Biochemist: What surface of the target does this antibody Fv cover? The target is an activator of Hsp90 ATPase 1 family protein from Toxoplasma gondii.

Its sequence is: MATQICVEELFAVPAHVLYEAFLDPHQMMRVGLGAPAEIDPKVGGRFSWFNKSIEGEITALTPNKEIQEKWRFAEWEPMVYSDVKMKFDAEESDTTRLTIEQSGIPLTDKFGNGNCDVRVREGWRQHILDRFEKVLGYPRQK

The starting binder is: VH: QVQLVQSGAEVKKPGASVKVSCKAFGYRSIFYDIHWVRQAPGQGLEWVGWISIKDGETNYAQKFQGRVTMTRDTSISTAYMELSRLRSDDTAVYYCARAEIPQMGMSIWGQGTMVTVSS VL: DIQMTQSPSSVSASVGDRVTIACRASESVDIYLNWYQQRPGKAPQLLIYAADFLQSGVPSRFSGSGSGTDFTLTINSLQPEDFATYYCQQYGSSSYTFGGGTKLEIK

Predicted structure:
Amino acid sequence: MATQICVEELFAVPAHVLYEAFLDPHQMMRVGLGAPAEIDPKVGGRFSWFNKSIEGEITALTPNKEIQEKWRFAEWEPMVYSDVKMKFDAEESDTTRLTIEQSGIPLTDKFGNGNCDVRVREGWRQHILDRFEKVLGYPRQK
Amino acid sequence: QVQLVQSGAEVKKPGASVKVSCKAFGYRSIFYDIHWVRQAPGQGLEWVGWISIKDGETNYAQKFQGRVTMTRDTSISTAYMELSRLRSDDTAVYYCARAEIPQMGMSIWGQGTMVTVSS
Amino acid sequence: DIQMTQSPSSVSASVGDRVTIACRASESVDIYLNWYQQRPGKAPQLLIYAADFLQSGVPSRFSGSGSGTDFTLTINSLQPEDFATYYCQQYGSSSYTFGGGTKLEIK
Repeated sequence: MATQICVEELFAVPAHVLYEAFLDPHQMMRVGLGAPAEIDPKVGGRFSWFNKSIEGEITALTPNKEIQEKWRFAEWEPMVYSDVKMKFDAEESDTTRLTIEQSGIPLTDKFGNGNCDVRVREGWRQHILDRFEKVLGYPRQK
Repeated sequence: QVQLVQSGAEVKKPGASVKVSCKAFGYRSIFYDIHWVRQAPGQGLEWVGWISIKDGETNYAQKFQGRVTMTRDTSISTAYMELSRLRSDDTAVYYCARAEIPQMGMSIWGQGTMVTVSS
Repeated sequence: DIQMTQSPSSVSASVGDRVTIACRASESVDIYLNWYQQRPGKAPQLLIYAADFLQSGVPSRFSGSGSGTDFTLTINSLQPEDFATYYCQQYGSSSYTFGGGTKLEIK
């Protein structure tokens, strides 16, 4: 059995700014508060974030509009990946709606810890999107 | 919820070695580092080094290079710090600590292990 | 190693006062600086990470600021439980270092 999550935020920046931040290892490292990050920003390129605690592969790129990935916490069972779709919908006044849909999240990791979906959702909100605003300077709107 | 529990106090003579253990309880993971920090009586905090639980990679403060060895045993969730060629100024409380999430500061601390070096 | 200089080394203050503690790095550490509180006989407790992020459970009267070489911890309305020793600690290099500490005493 597997779970899914959806997270949505509205940022007062152009779509290309958010899109590029997910593909730039320097911005990824800043969001990780200095934790190493690597990415090969092409379809089939691999990435790691938060000192390899997150890893995966880019499966689709639509410039400034969509990123799709195979994505996992390294503590999940080997070869277990979730599917992530990030959509960047440009709106008026250089505002972008970011929607992150993630499916195929396992119920437990390889150590038997549960609540993987809760950890994924909280990770996106608390350790990535909040930091887009606080560290990268991309303001959020309601 | 993670708790770090350290081995008991040690009394050693100059020239001896000490090995302090740090066992993790609660949520299981290997994707963190264990830091060792010491504090001599009435003094401030001093970083000794860290060990990666994931792969055993270590990084030691220059002051301790050559005298400290950090190891871990993931099967029992335990990290170790061994300090050799002890001298009286090594007398201190030795703490193990870790971040809850990488690079978010050391939020989880052991209770400390007093190591006394006296002749 | 990056040297961390804290000032003052001690400060006397009253409940309700606003106190600032400074920490200066010998070279830039970007935002990679943490603040800890230590009460006598206890292990340190994390207050602030990455210059200005408040650790979960820490009261909002604590705040951090700064980047590069100059950092400040501020307590906006001292409470009785805030009388302790405060340490900054950099992780901008592979070798971490702590400041010398600032002892905050009741006046």

Structural biologist: It covers a patch of loops and helices. The light chain sits over Leu33, Gly34 and the helix bearing Arg131, Lys134 and Val135, while the heavy chain reaches Glu75, Phe111, Arg119 and His127. All structures and binding outcomes here are computed predictions, not measurements. Binder residues carry H: or L:, target residues have no prefix, and numbering is sequential along each chain.

Biochemist: Each round edits the best design so far, the parent. Could H:Tyr27 to Thr, H:Ser29 to Asn and L:Asp52 to Trp together give it a tighter hold?

Structural biologist: No, the predicted hold is far looser. In the parent's CDR-H1, H:Tyr27 rests against Asn113 and Arg119, hydrogen bonding to the latter, and H:Ser29 hydrogen bonds to Glu75. In CDR-L2, L:Asp52 holds Lys134 through a salt bridge and a backbone hydrogen bond. Tryptophan cannot supply that charge, but the variant has no reliable placement, and no single edit can be blamed.

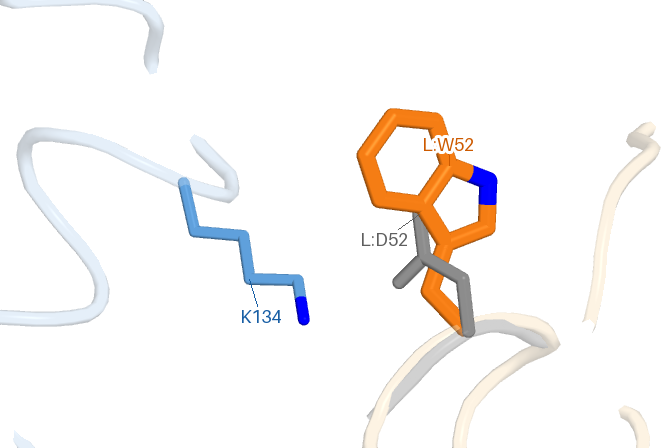
L:Asp52 to Trp beside Lys134, with the variant laid onto the parent's pose, the old side chain gray, the new one orange and the target blue. Only one of the repeated predictions is pictured each time, with dashes for its possible hydrogen bonds; only those that persist from model to model count as bonds in the text.

Biochemist: Does L:Tyr49 to Trp strengthen binding?

Structural biologist: No, predicted binding gets much weaker. This framework tyrosine lies against Leu33. The larger indole may not fit there, though that is an inference, since the variant's position on the target is uncertain.

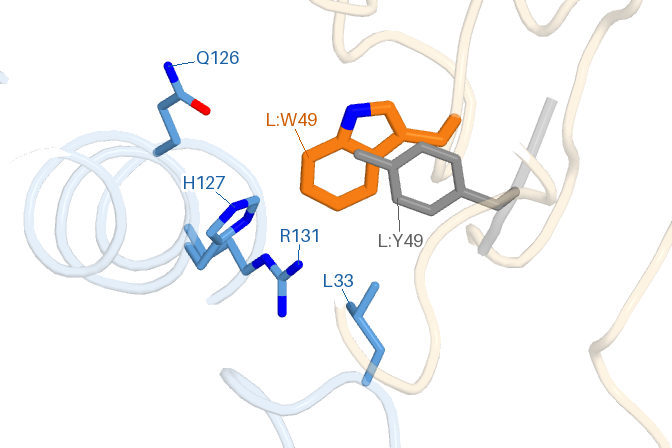
L:Tyr49 to Trp, with Leu33, Gln126, His127 and Arg131.

Biochemist: Does H:Met104 to Gln, in CDR-H3, bring about stronger binding than the parent's?

Structural biologist: No, modelled binding weakens sharply. The methionine leans on His127. Glutamine has similar reach, but its polar amide may be a poor substitute for a greasy thioether against that ring. Its own contacts cannot be assigned with confidence.

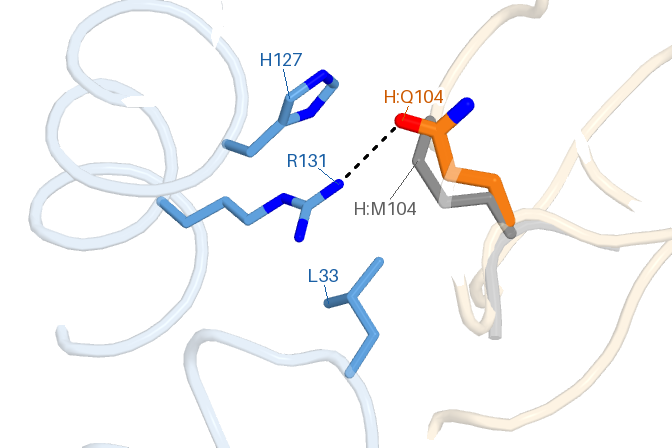
H:Met104 to Gln, with Leu33, His127 and Arg131.

Biochemist: Is L:Tyr91 to Leu likely to strengthen binding?

Structural biologist: No, it is predicted to be roughly neutral. This CDR-L3 tyrosine only grazes Leu33, and leucine makes no lasting contact, so there seems little to lose locally. H:Ile101 also leaves His127 and H:Gln103 leaves Ala35, at no evident cost. The parent stays.

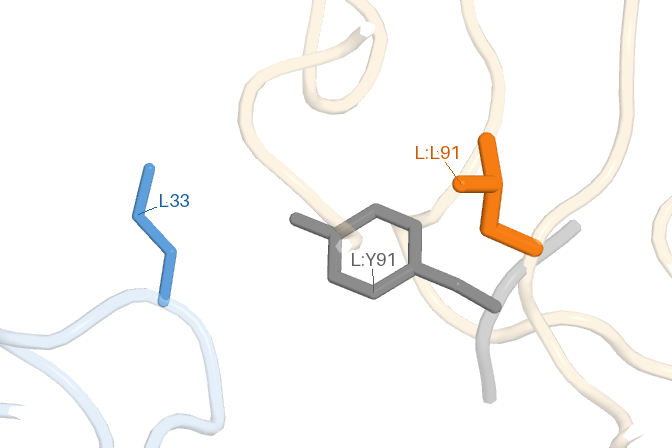
L:Tyr91 to Leu, near Leu33.

Biochemist: How would you classify binding after L:Tyr32 to Lys: increased, decreased or unchanged?

Structural biologist: Decreased, by the prediction. This CDR-L1 ring covers Leu33 and Gly34, whereas lysine just brushes Leu33, and H:Gln103 loses its packing on that leucine too. A flexible, charged side chain probably makes a poor cover for this nonpolar stretch of loop.

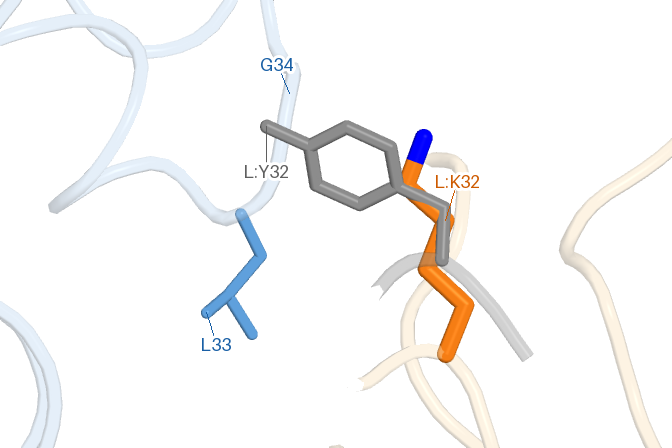
L:Tyr32 to Lys, with Leu33 and Gly34.

Biochemist: Could H:Ile30 to Thr, in CDR-H1, tighten the hold?

Structural biologist: Yes, a tighter hold is predicted. Isoleucine sits against Phe111. Threonine gives up that contact and hydrogen bonds to Glu75 through both its side chain and its backbone. A hydroxyl suits a carboxylate, and these bonds apparently outweigh the lost packing. The edit is carried forward in the new parent.

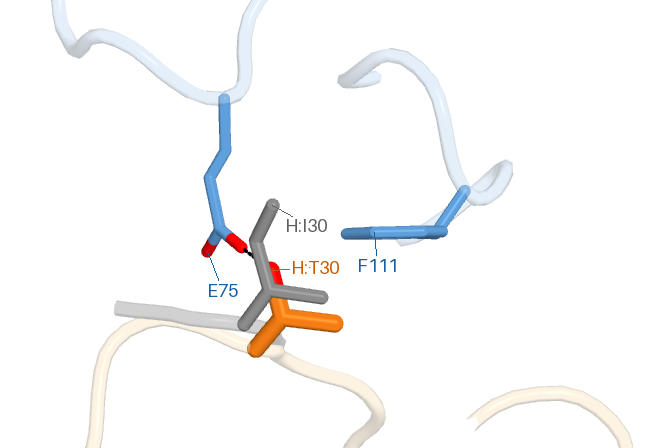
H:Ile30 to Thr, with Glu75 and Phe111.

Biochemist: Does combining H:Tyr27 to Ser, L:Tyr32 to Lys and L:Tyr49 to Phe strengthen binding?

Structural biologist: No, computed binding gets far weaker, and the complex has no dependable arrangement. Serine removes the ring that meets Asn113 and Arg119, lysine removes the one over Leu33 and Gly34, and phenylalanine drops a hydroxyl from another neighbour of Leu33. The lysine is unfavorable alone, but the shares of the others are unknown.

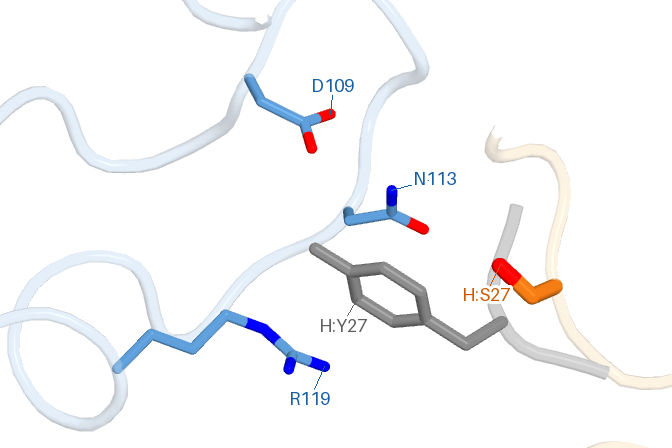
H:Tyr27 to Ser, with the variant laid onto the parent's pose beside Asp109, Asn113 and Arg119.

Biochemist: Does H:Phe31 to Arg bring about stronger binding than the parent's?

Structural biologist: No, binding is predicted to weaken greatly. In the current parent, this CDR-H1 ring contacts Lys52, Ser53, Ala74 and Glu75. Arginine keeps those neighbours and adds a hydrogen bond to the backbone of Asn51, but H:Thr30 loses its backbone bond to Glu75. The contacts hardly explain so large a drop. Partly burying a positive charge near Lys52 may contribute.

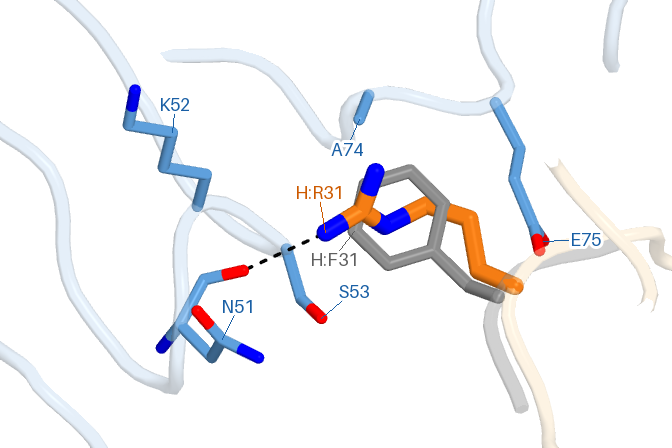
H:Phe31 to Arg, with Asn51, Lys52, Ser53, Ala74 and Glu75.

Biochemist: Are H:Tyr27 to Gly, L:Ile31 to Pro and L:Tyr32 to Trp together likely to strengthen binding?

Structural biologist: No, they are expected to weaken it severely. Glycine strips away the side chain serving Asn113 and Arg119. L:Ile31 only skims Leu33, but proline could distort CDR-L1 just where tryptophan adds bulk over Leu33 and Gly34. The variant settles into no convincing pose, and these possibilities cannot be separated.

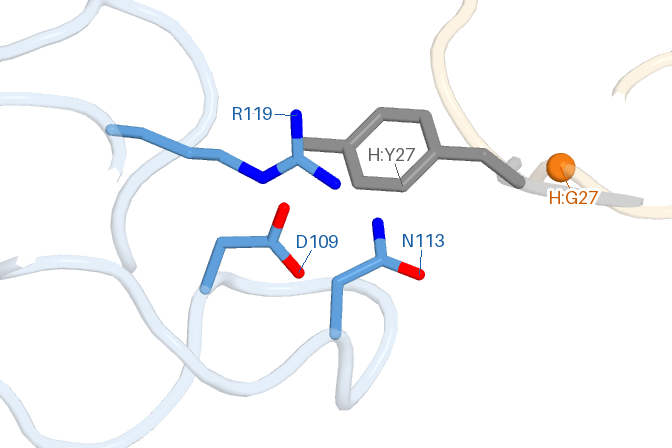
H:Tyr27 to Gly, with the variant laid onto the parent's pose beside Asp109, Asn113 and Arg119.

Biochemist: Is binding increased, decreased or unchanged by L:Phe53 to His?

Structural biologist: Greatly decreased, as modelled. This CDR-L2 phenylalanine nestles among Leu33, Arg131, Lys134 and Val135, where aliphatic side chains and the carbon stems of the basic residues can form a greasy niche. Histidine is smaller and more polar, so it presumably fills that niche poorly, although where this variant sits is unresolved.

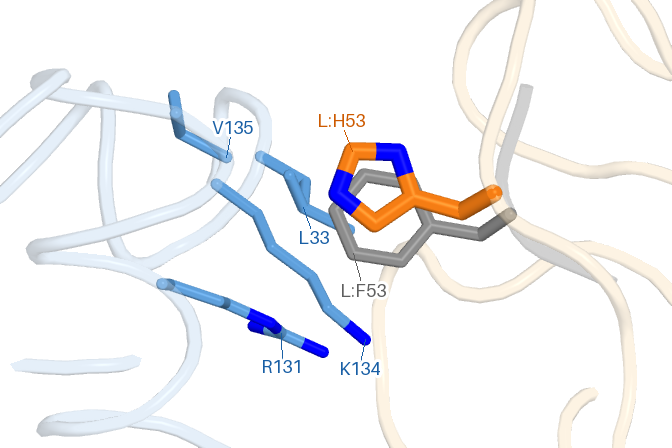
L:Phe53 to His, with Leu33, Arg131, Lys134 and Val135.

Biochemist: Could L:Tyr32 to Thr, L:Ala50 to Gly and L:Tyr91 to Asp give a tighter hold?

Structural biologist: No, the computed hold is much looser. Threonine and glycine barely reach Leu33, which their predecessors press against, and aspartate loses the faint touch of L:Tyr91. The backbone bonds from H:Thr30 to Glu75 and from L:Asp52 to Lys134 also go, while H:Gln103 trades packing on Ala35 for a hydrogen bond to its backbone. Uncovering Leu33 is a plausible collective cause.

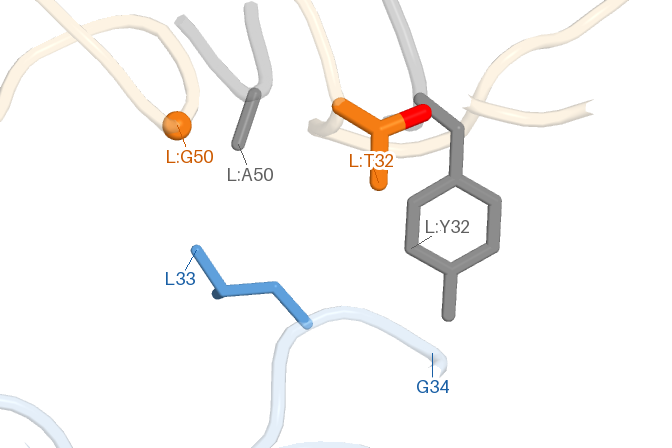
L:Tyr32 to Thr and L:Ala50 to Gly, with Leu33 and Gly34.

Biochemist: Does H:Pro102 to Phe strengthen binding?

Structural biologist: Yes, it strengthens predicted binding greatly. The CDR-H3 proline has no stable contact, whereas phenylalanine packs among Phe50, Phe73 and His127, and its backbone hydrogen bonds to Arg131. Its neighbours rearrange: H:Ile101 moves from His127 to Phe50, and H:Met104 from His127 to Ala35, which H:Gln103 releases. L:Asp30 also gains a salt bridge with Arg30. Seating a ring in that aromatic cluster probably drives the gain. This becomes the parent, with H:Thr30 retained.

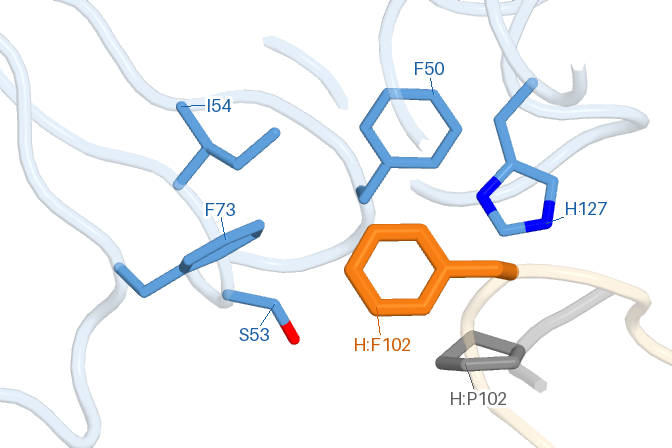
H:Pro102 to Phe, with the old binder laid onto the new pose beside Phe50, Ser53, Ile54, Phe73 and His127.

Biochemist: Does L:Tyr32 to Phe bring about stronger binding than this parent's?

Structural biologist: No, predicted binding about matches it. Phenylalanine still covers Leu33 and Gly34 and also reaches Met29. Set beside the lysine result, this suggests that the ring matters more than its hydroxyl. The parent keeps its tyrosine.

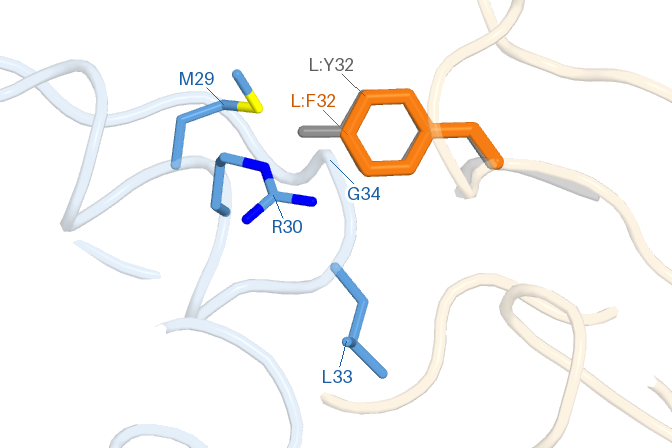
L:Tyr32 to Phe, with Met29, Arg30, Leu33 and Gly34.

Biochemist: Are H:Phe31 to Leu, H:Asp33 to Phe and L:Tyr91 to Arg together likely to strengthen binding?

Structural biologist: Yes, stronger binding is expected. Leucine keeps the old ring's contacts with Ser53 and Glu75, but not the one it has with Phe73 in this parent. Also in CDR-H1, H:Asp33 has no steady partner, and its replacement just grazes Asn51. L:Tyr91 by now hydrogen bonds to the backbone of Leu33, and arginine does likewise. These contacts do not explain the gain, and no edit can take individual credit. All three are carried forward.

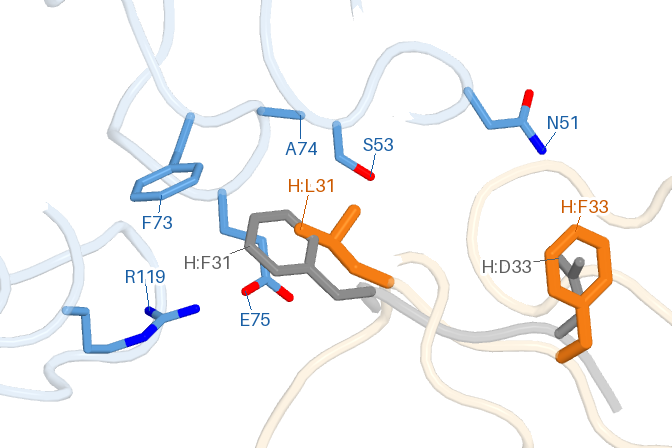
H:Phe31 to Leu and H:Asp33 to Phe, with Asn51, Ser53, Phe73, Ala74, Glu75 and Arg119.

Biochemist: Which design comes out best overall?

Structural biologist: The one combining H:Ile30 to Thr, H:Phe31 to Leu, H:Asp33 to Phe, H:Pro102 to Phe and L:Tyr91 to Arg. It is predicted to bind far better than the start, and its interface is modelled with confidence.

Its sequence is: VH: QVQLVQSGAEVKKPGASVKVSCKAFGYRSTLYFIHWVRQAPGQGLEWVGWISIKDGETNYAQKFQGRVTMTRDTSISTAYMELSRLRSDDTAVYYCARAEIFQMGMSIWGQGTMVTVSS VL: DIQMTQSPSSVSASVGDRVTIACRASESVDIYLNWYQQRPGKAPQLLIYAADFLQSGVPSRFSGSGSGTDFTLTINSLQPEDFATYYCQQRGSSSYTFGGGTKLEIK

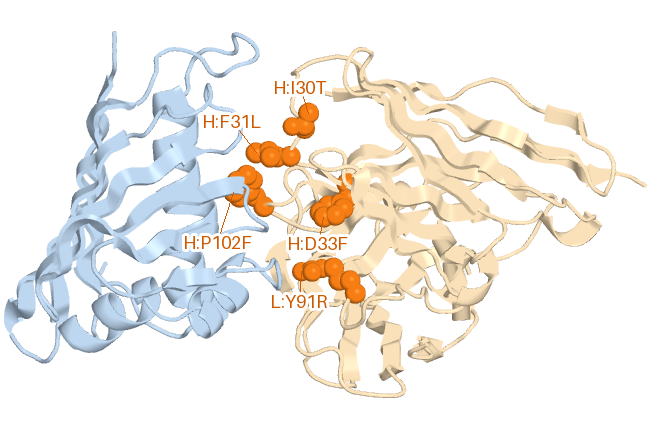
The whole final complex, with the target pale blue, the binder pale orange and the side chains that differ from the start as orange spheres.

Biochemist: So what does this target want from a binder?

Structural biologist: The predictions favor an aromatic ring at H:102, set among Phe50, Phe73 and His127, and a close, largely nonpolar enclosure for Leu33. That enclosure comprises Tyr or Phe at L:32, L:Tyr49, L:Ala50 and L:Phe53, which also meets the helix around Lys134. At Glu75 they favor small hydrogen bond donors, H:Ser29 and H:Thr30, with a hydrophobic Phe or Leu at H:31. The best design also has H:Tyr27 against Arg119 and salt bridges from L:Asp30 to Arg30 and L:Asp52 to Lys134, though no round isolates their worth.

The predictions disfavor positive charge at H:31 or L:32, more polar replacements for L:Phe53 or, at least in the starting design, H:Met104, extra bulk at L:49, and trimming several side chains around Leu33 at once.